Design review of a minibinder against a MarR family regulator

The binder covers a largely basic surface on a MarR family transcriptional regulator from Actinomycetes: one face of a helix, a strand, and a loop bearing lysine, arginine, histidine and phenylalanine. All structures and binding effects described here are computed, not measured in a laboratory.

Target sequence: MVASGTRSADAEVLIDDFASVLGRTMGWPPMAGRTAGVLMLAEGAMSAQQLQADVGASAGSMSEITRLLITNGVVQRVKAPGARHFVYEWRADAWVGCLEHQLRQTRDLRDLAHRTEANGAALPETQRRRLHDMAGYYDFMVARLTALLEEYRAGL

Starting binder, 79 residues: MAKITIYDDGEVVLDFESDKFMVVVHAKLSKAEPDEDGEFLLVPVSIETDDGRDFDLKVRKENLPEFLEELIEILEELS

Here is the predicted structure of the unmutated complex.
């Protein structure tokens, strides 16, 4: 049984849609959106080899793709006791992971904004105002994303 | 905890797990190839972390036991 031949036609349509939309909207490599769709609709965890065959990606590309998906918080790499290799699976709490990733990125940008504002004290007034506005924006965003994550977790 | 398993297909696998992270190392002895001069056998080694990072390198076959021992020591210090 070939892995790509075991999914329903309905699942293939969904995966094609994921590949198209996620690639475009997230700025992901084309095959990353497809891999996300494959894992989201998979019955269980998949090996790197199974993903390569299913998606048509090289080993190096799959390594980059799976790292991207893990970093974005939607996929995890796991190994059962006694198993030889890691496998990949869509996280049960994938959307919490996704929000946590966004919050982490936003905090990093807030930290950059404050550091840059402090280091830019000698800049002209217009430039100082832009840095101040950036810091204010990211302070607001960190606060709102923190609250949003808490609200989302509470509704689960 | 470090555990080394030697498989009958010529693969040596190091499993390292702590409360902070997991690392799996695959040394593919059956895939060893001579270096450019044909003097040493180079074993492909992959190191994989639970956060999705992969490292690929070549290790001389005679150095593999020492490489794994030193890696375990480093991982224990990091854990």
């Amino acid at each position: 049984m070939v892995a790509s031949g075991t999914r329903s036609a309905d699942a293939e349509v969904l995966i094609d849609d994921f590949a198209s939309v996620l690639g475009r909207t997230m700025g992901w490599p084309p095959m990353a959106g497809r891999t996300a769709g494959v894992l989201m609709l998979a019955e269980g965890a998949m090996s790197a080899q199974q993903l390569q065959a299913d998606v048509g990606a090289s080993a190096g590309s799959m390594s980059e793709i799976t790292r991207l998906l893990i970093t974005n918080g939607v996929v995890q790499r796991v190994k059962a006791p006694g198993a030889r290799h890691f496998v990949y699976e869509w996280r049960a709490d994938a959307w919490v992971g996704c929000l946590e990733h966004q919050l982490r990125q936003t905090r990093d940008l807030r930290d950059l904004a404050h550091r840059t504002e402090a280091n830019g004290a000698a800049l002209p007034e217009t430039q100082r105002r832009r840095l101040h506005d950036m810091a204010g924006y990211y302070d607001f965003m960190v606060a709102r994303l923190t609250a949003l994550l808490e609200e989302y977790r509470a509704g689960l | 905890m470090a555990k080394i398993t030697i498989y009958d297909d010529g693969e040596v696998v190091l499993d390292f797990e702590s409360d902070k992270f997991m690392v799996v190392v695959h040394a593919k002895l059956s895939k060893a190839e001579p270096d450019e001069d044909g003097e040493f056998l180079l074993v492909p080694v992959s190191i994989e972390t639970d956060d999705g990072r992969d490292f690929d390198l070549k290790v001389r076959k005679e150095n593999l036991p020492e490489f794994l021992e030193e890696l375990i020591e480093i991982l224990e210090e990091l854990s």

In the starting model, binder Tyr7, Asp9, Glu11, Val13 and His26 surround the target's loop residue Arg84. Binder Met22 and Val24 rest against Lys79 and Phe86 of the same loop, while the binder's fifth strand meets the target's helix at Ser63 and Arg67 and its strand at Arg77. Each variant is made from the running best, initially this design, and compared with it.

E11G removes a glutamate on the binder's second strand that forms a salt bridge with target Arg84. The variant is predicted to bind worse. Glycine hardly reaches the arginine, and new hydrogen bonds to target His85 and Phe86 apparently cannot make up for the missing charge pair and the backbone hydrogen bonds lost elsewhere.

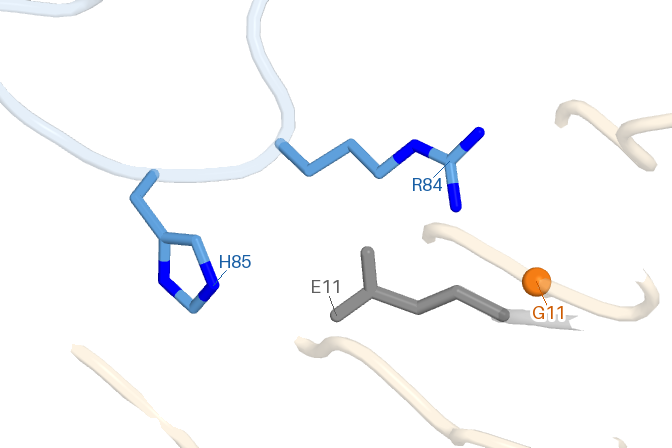
E11G beside target Arg84 and His85, with the old side chain in gray, the new residue in orange and target residues in blue. Here and below, any dashes link polar atoms that lie close in one sampled model; only those that persist from model to model count as bonds in the text.

Y7Q replaces the binder's first-strand tyrosine, which lies against target Arg84. This is expected to hurt binding badly. Glutamine only grazes the arginine, suggesting that a broad aromatic face matters here.

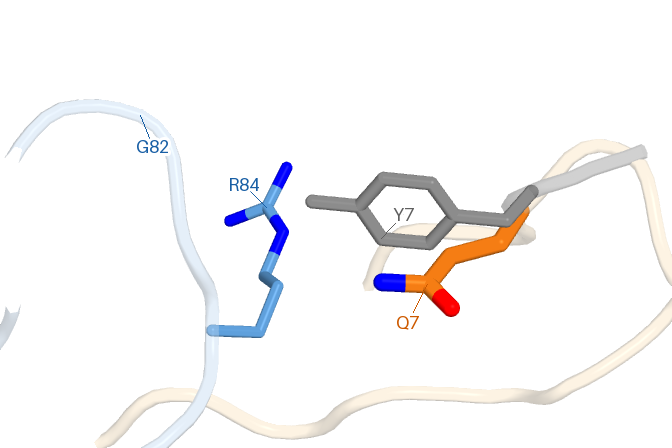
Y7Q with target Gly82 and Arg84.

On the binder's fourth strand, E48D shortens a glutamate that rests on target Phe86. The mutation is predicted to impair binding. Aspartate keeps that contact, but binder His26 loses its hydrogen bond to the target's Arg84 backbone, so the shorter side chain may change how the loop sits.

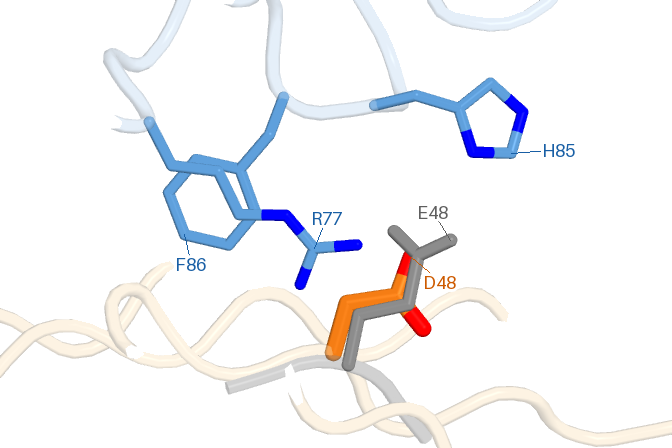
E48D with target Arg77, His85 and Phe86.

R53Q neutralizes a fifth-strand binder arginine that leans on the like-charged target Arg67 and forms a backbone hydrogen bond with target Arg77. Predicted binding is essentially unchanged, and the mutation is not kept. Glutamine makes little contact with either residue, so relief of repulsion may cancel the lost interactions.

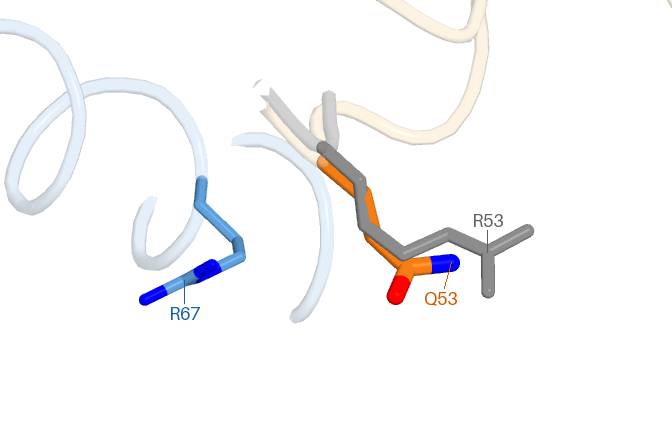
R53Q beside target Arg67.

D51W puts tryptophan in place of a binder loop aspartate that just brushes target Ile70. The result is expected to be a much weaker binder. The ring gains no real packing, and the backbone hydrogen bond from binder Arg53 to target Arg77 disappears, possibly because the loop shifts.

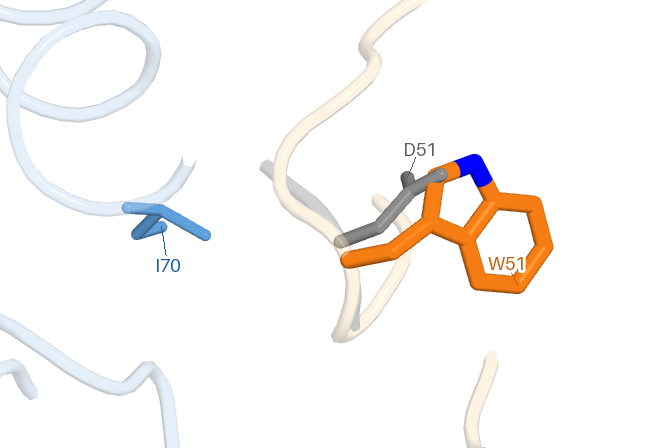
D51W near target Ile70.

G52K adds a side chain to the binder's fifth strand, where glycine only skims target Arg67, Ile70 and Arg77. By the score, the variant is far inferior. Lysine hydrogen-bonds to target Ser63 and contacts Thr66, Arg67, Ile70, Arg77 and Tyr88, while binder Glu48 gains a salt bridge to Arg77. However, the lysine brings positive charge close to that arginine, and binder Arg53 loses its contacts. Repulsion and crowding probably outweigh the added surface.

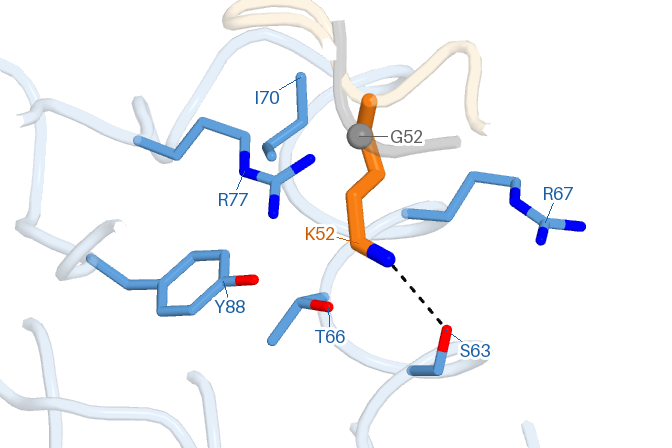
G52K among target Ser63, Thr66, Arg67, Ile70, Arg77 and Tyr88.

E48W trades the binder glutamate against target Phe86 for a large aromatic residue. It is predicted to impair binding severely. The model finds no reliable placement for the binder, so a poor fit of the ring is only a guess.

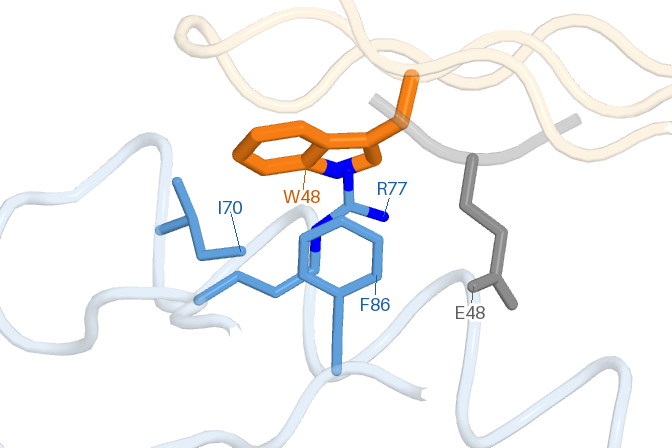
E48W with target Ile70, Arg77 and Phe86.

H26E changes a third-strand binder histidine that contacts target Arg84 and His85 and hydrogen-bonds to the Arg84 backbone. This variant is expected to be a weaker binder. Glutamate makes a hydrogen bond to His85 but gives up the original contacts, which suggests that negative charge cannot replace the ring's fit.

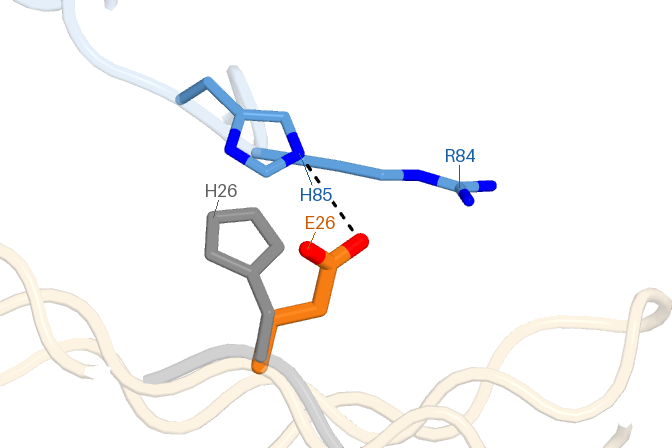
H26E beside target Arg84 and His85.

V13G removes a second-strand binder valine that presses against target Arg84. The mutation is predicted to improve binding, and the variant becomes the running best. Glycine has no lasting target contact, but binder Glu11 now lies against Arg84 and binder His26 gains a hydrogen bond to target His85. The extra room may let the target loop settle, outweighing the loss of the backbone bond between binder Arg53 and target Arg77.

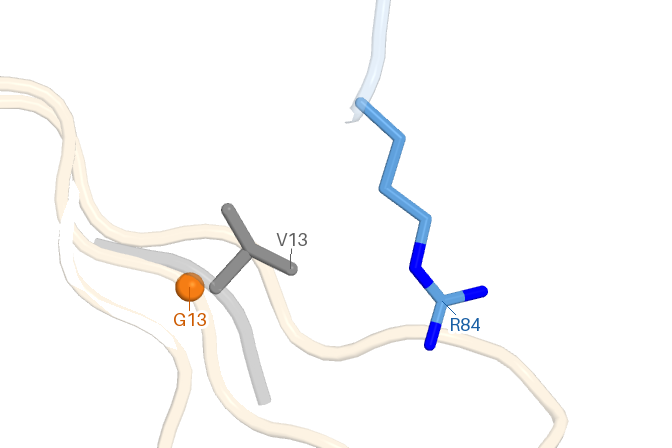
V13G next to target Arg84.

With V13G carried forward, D15W replaces a second-strand binder aspartate that touches target Lys79 and forms a salt bridge with it. The variant is predicted to bind far worse. No dependable bound arrangement emerges, though trading a charge pair for bulk is a plausible cause.

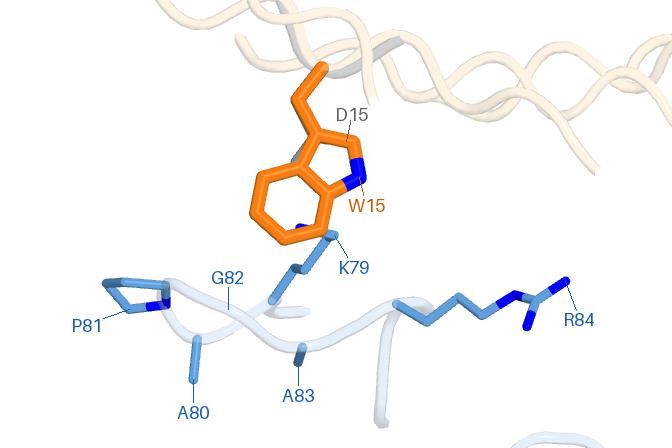
D15W laid onto the earlier design's pose, with target Lys79 through Arg84.

H26Q substitutes an amide for the binder histidine, which now contacts and hydrogen-bonds to both target Arg84 and His85. It is expected to hurt binding. Glutamine preserves the packing and the Arg84 backbone bond but loses the bond to His85, and binder Glu11 no longer lies against Arg84. Contacts gained by binder Glu48 and Arg53 seem not to compensate.

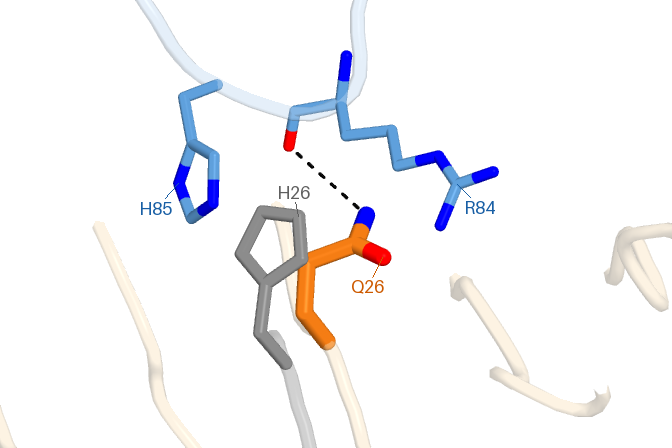
H26Q with target Arg84 and His85.

R53T places a short, branched residue where the binder's arginine rests against target Arg67. The variant is inferior by the score. Threonine scarcely meets target Arg67 or Arg77. Glutamine lost similar contacts without penalty in the starting design, so contacts alone do not explain this result.

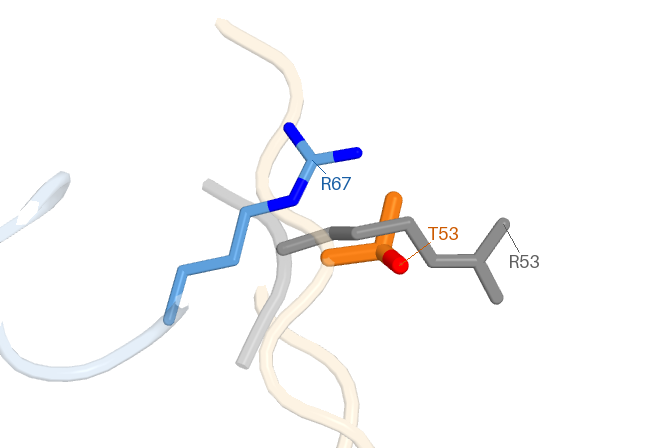
R53T near target Arg67.

D51E lengthens the binder loop aspartate at the fringe of target Arg67 and Ile70. This is predicted to impair binding greatly. The contacts remain marginal and offer no explanation. Together with D51W, the result hints that aspartate supports the binder's own loop shape.

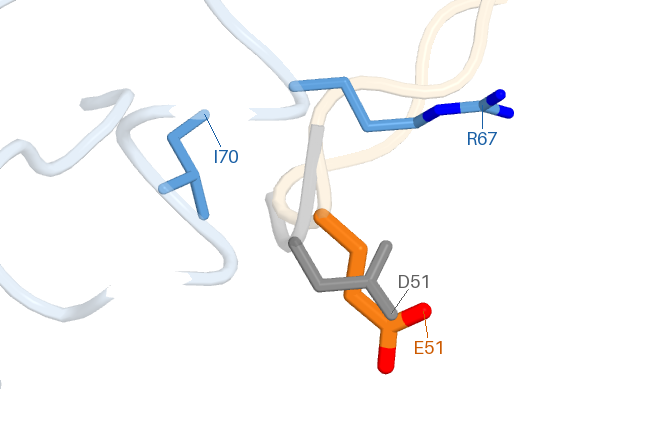
D51E with target Arg67 and Ile70.

E11D shortens the binder glutamate that lies along target Arg84 and pairs with its charge. The variant is expected to be a stronger binder and becomes the running best. Aspartate keeps the salt bridge without the packing. Binder Glu48 now contacts target His85 and hydrogen-bonds to it and to the Phe86 backbone, while binder His26 releases the Arg84 backbone. E11G produced a similar rearrangement, so the benefit probably depends on making it with the salt bridge intact.

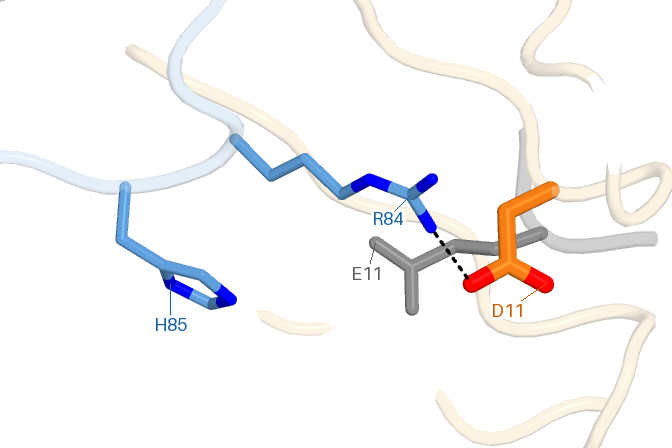
E11D beside target Arg84 and His85.

In the design carrying V13G and E11D, H26F replaces the binder histidine that touches target Arg84 and His85 and hydrogen-bonds to the latter. It is predicted to bind much worse. Phenylalanine touches both residues but cannot form the hydrogen bond, implying that the ring's polarity matters along with its shape.

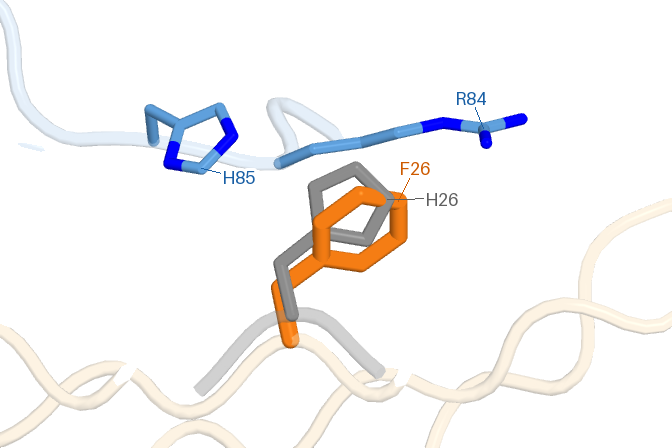
H26F with target Arg84 and His85.

E48K reverses the charge of the binder glutamate now nestled against, and hydrogen-bonded to, target His85 and Phe86. The mutation is expected to hurt binding severely. The modelled pose is too uncertain to interpret, but lysine cannot accept hydrogen bonds as a carboxylate does and may repel target Arg77.

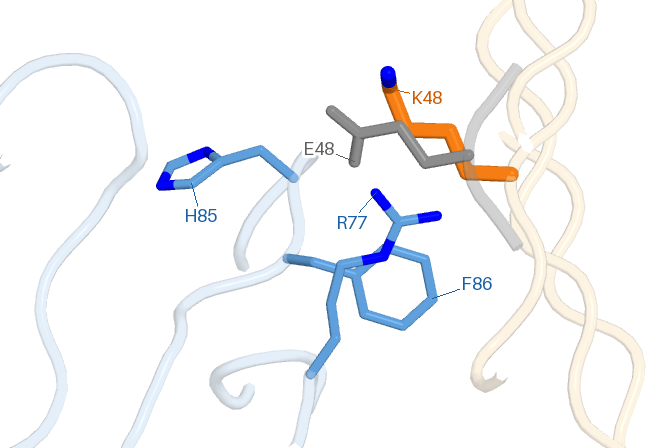
E48K with target Arg77, His85 and Phe86.

Y7E puts an acid in place of the binder tyrosine against target Arg84. By the score, this variant is far inferior. Glutamate still contacts the arginine, and binder Asp15 gains packing against target Lys79. Binder His26 gains a hydrogen bond to Arg84 but loses its packing with target His85. As with Y7Q, the missing aromatic ring is the likely cause.

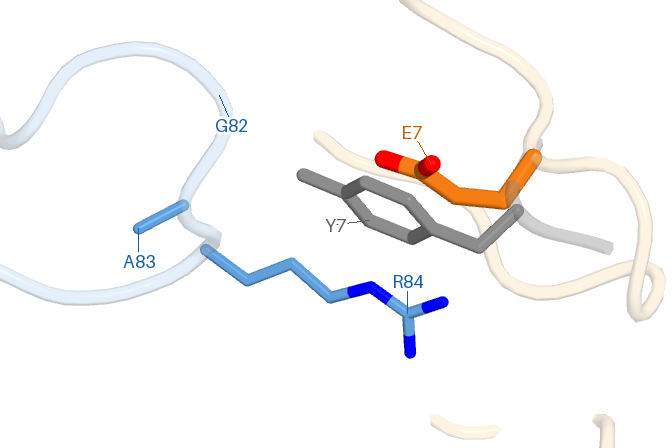
Y7E with target Gly82, Ala83 and Arg84.

M22S shrinks a third-strand binder methionine that spans target Lys79 and Phe86. The variant is predicted to bind worse. Serine falls almost out of reach of both, and a new salt bridge from binder Glu17 to Lys79 apparently does not repay the lost nonpolar contact.

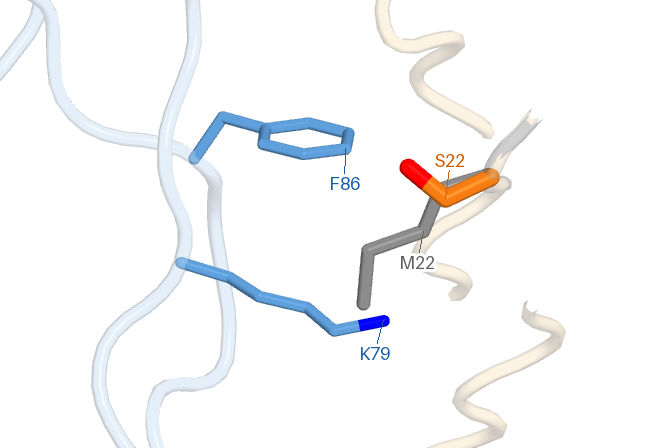
M22S near target Lys79 and Phe86.

The overall best design carries V13G and E11D. It has a confidently modelled interface and is predicted to bind far better than the start.

Final sequence: MAKITIYDDGDVGLDFESDKFMVVVHAKLSKAEPDEDGEFLLVPVSIETDDGRDFDLKVRKENLPEFLEELIEILEELS

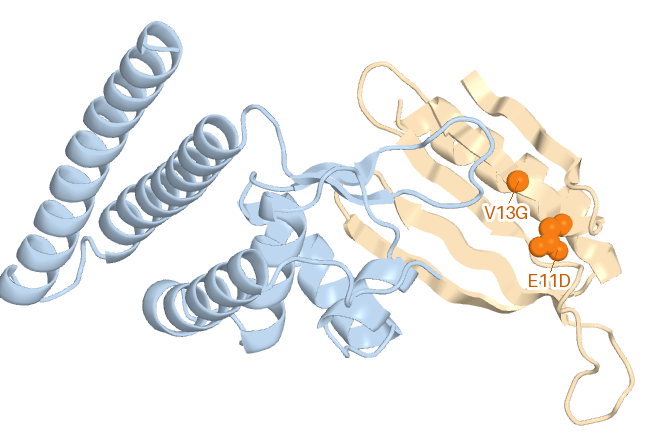
The whole final complex, with the target pale blue, the binder pale orange and side chains that differ from the start as orange spheres.

The predictions favor a binder that cradles the target's Lys79 to Phe86 loop. Around target Arg84, they prefer an aromatic Tyr7, a short acid at binder position 11 and the room left by Gly13. Toward target His85 and Phe86, they favor the polar ring of binder His26 and the reach and charge of Glu48. Target Lys79 is best served by binder Asp15 and the long, nonpolar Met22, which also covers Phe86. Binder Asp9, Val24, Thr49, Asp50 and Asp54 make further modelled contacts, but their importance is untested.

Beside the target helix, the predictions favor keeping binder Asp51 and Gly52 despite their slight contact, while position 53 accepts glutamine in the starting design. They argue against tryptophan at binder positions 15, 48 and 51 and lysine at 48 and 52. Even on this basic surface, they disfavor replacing the rings at binder positions 7 and 26 with acids.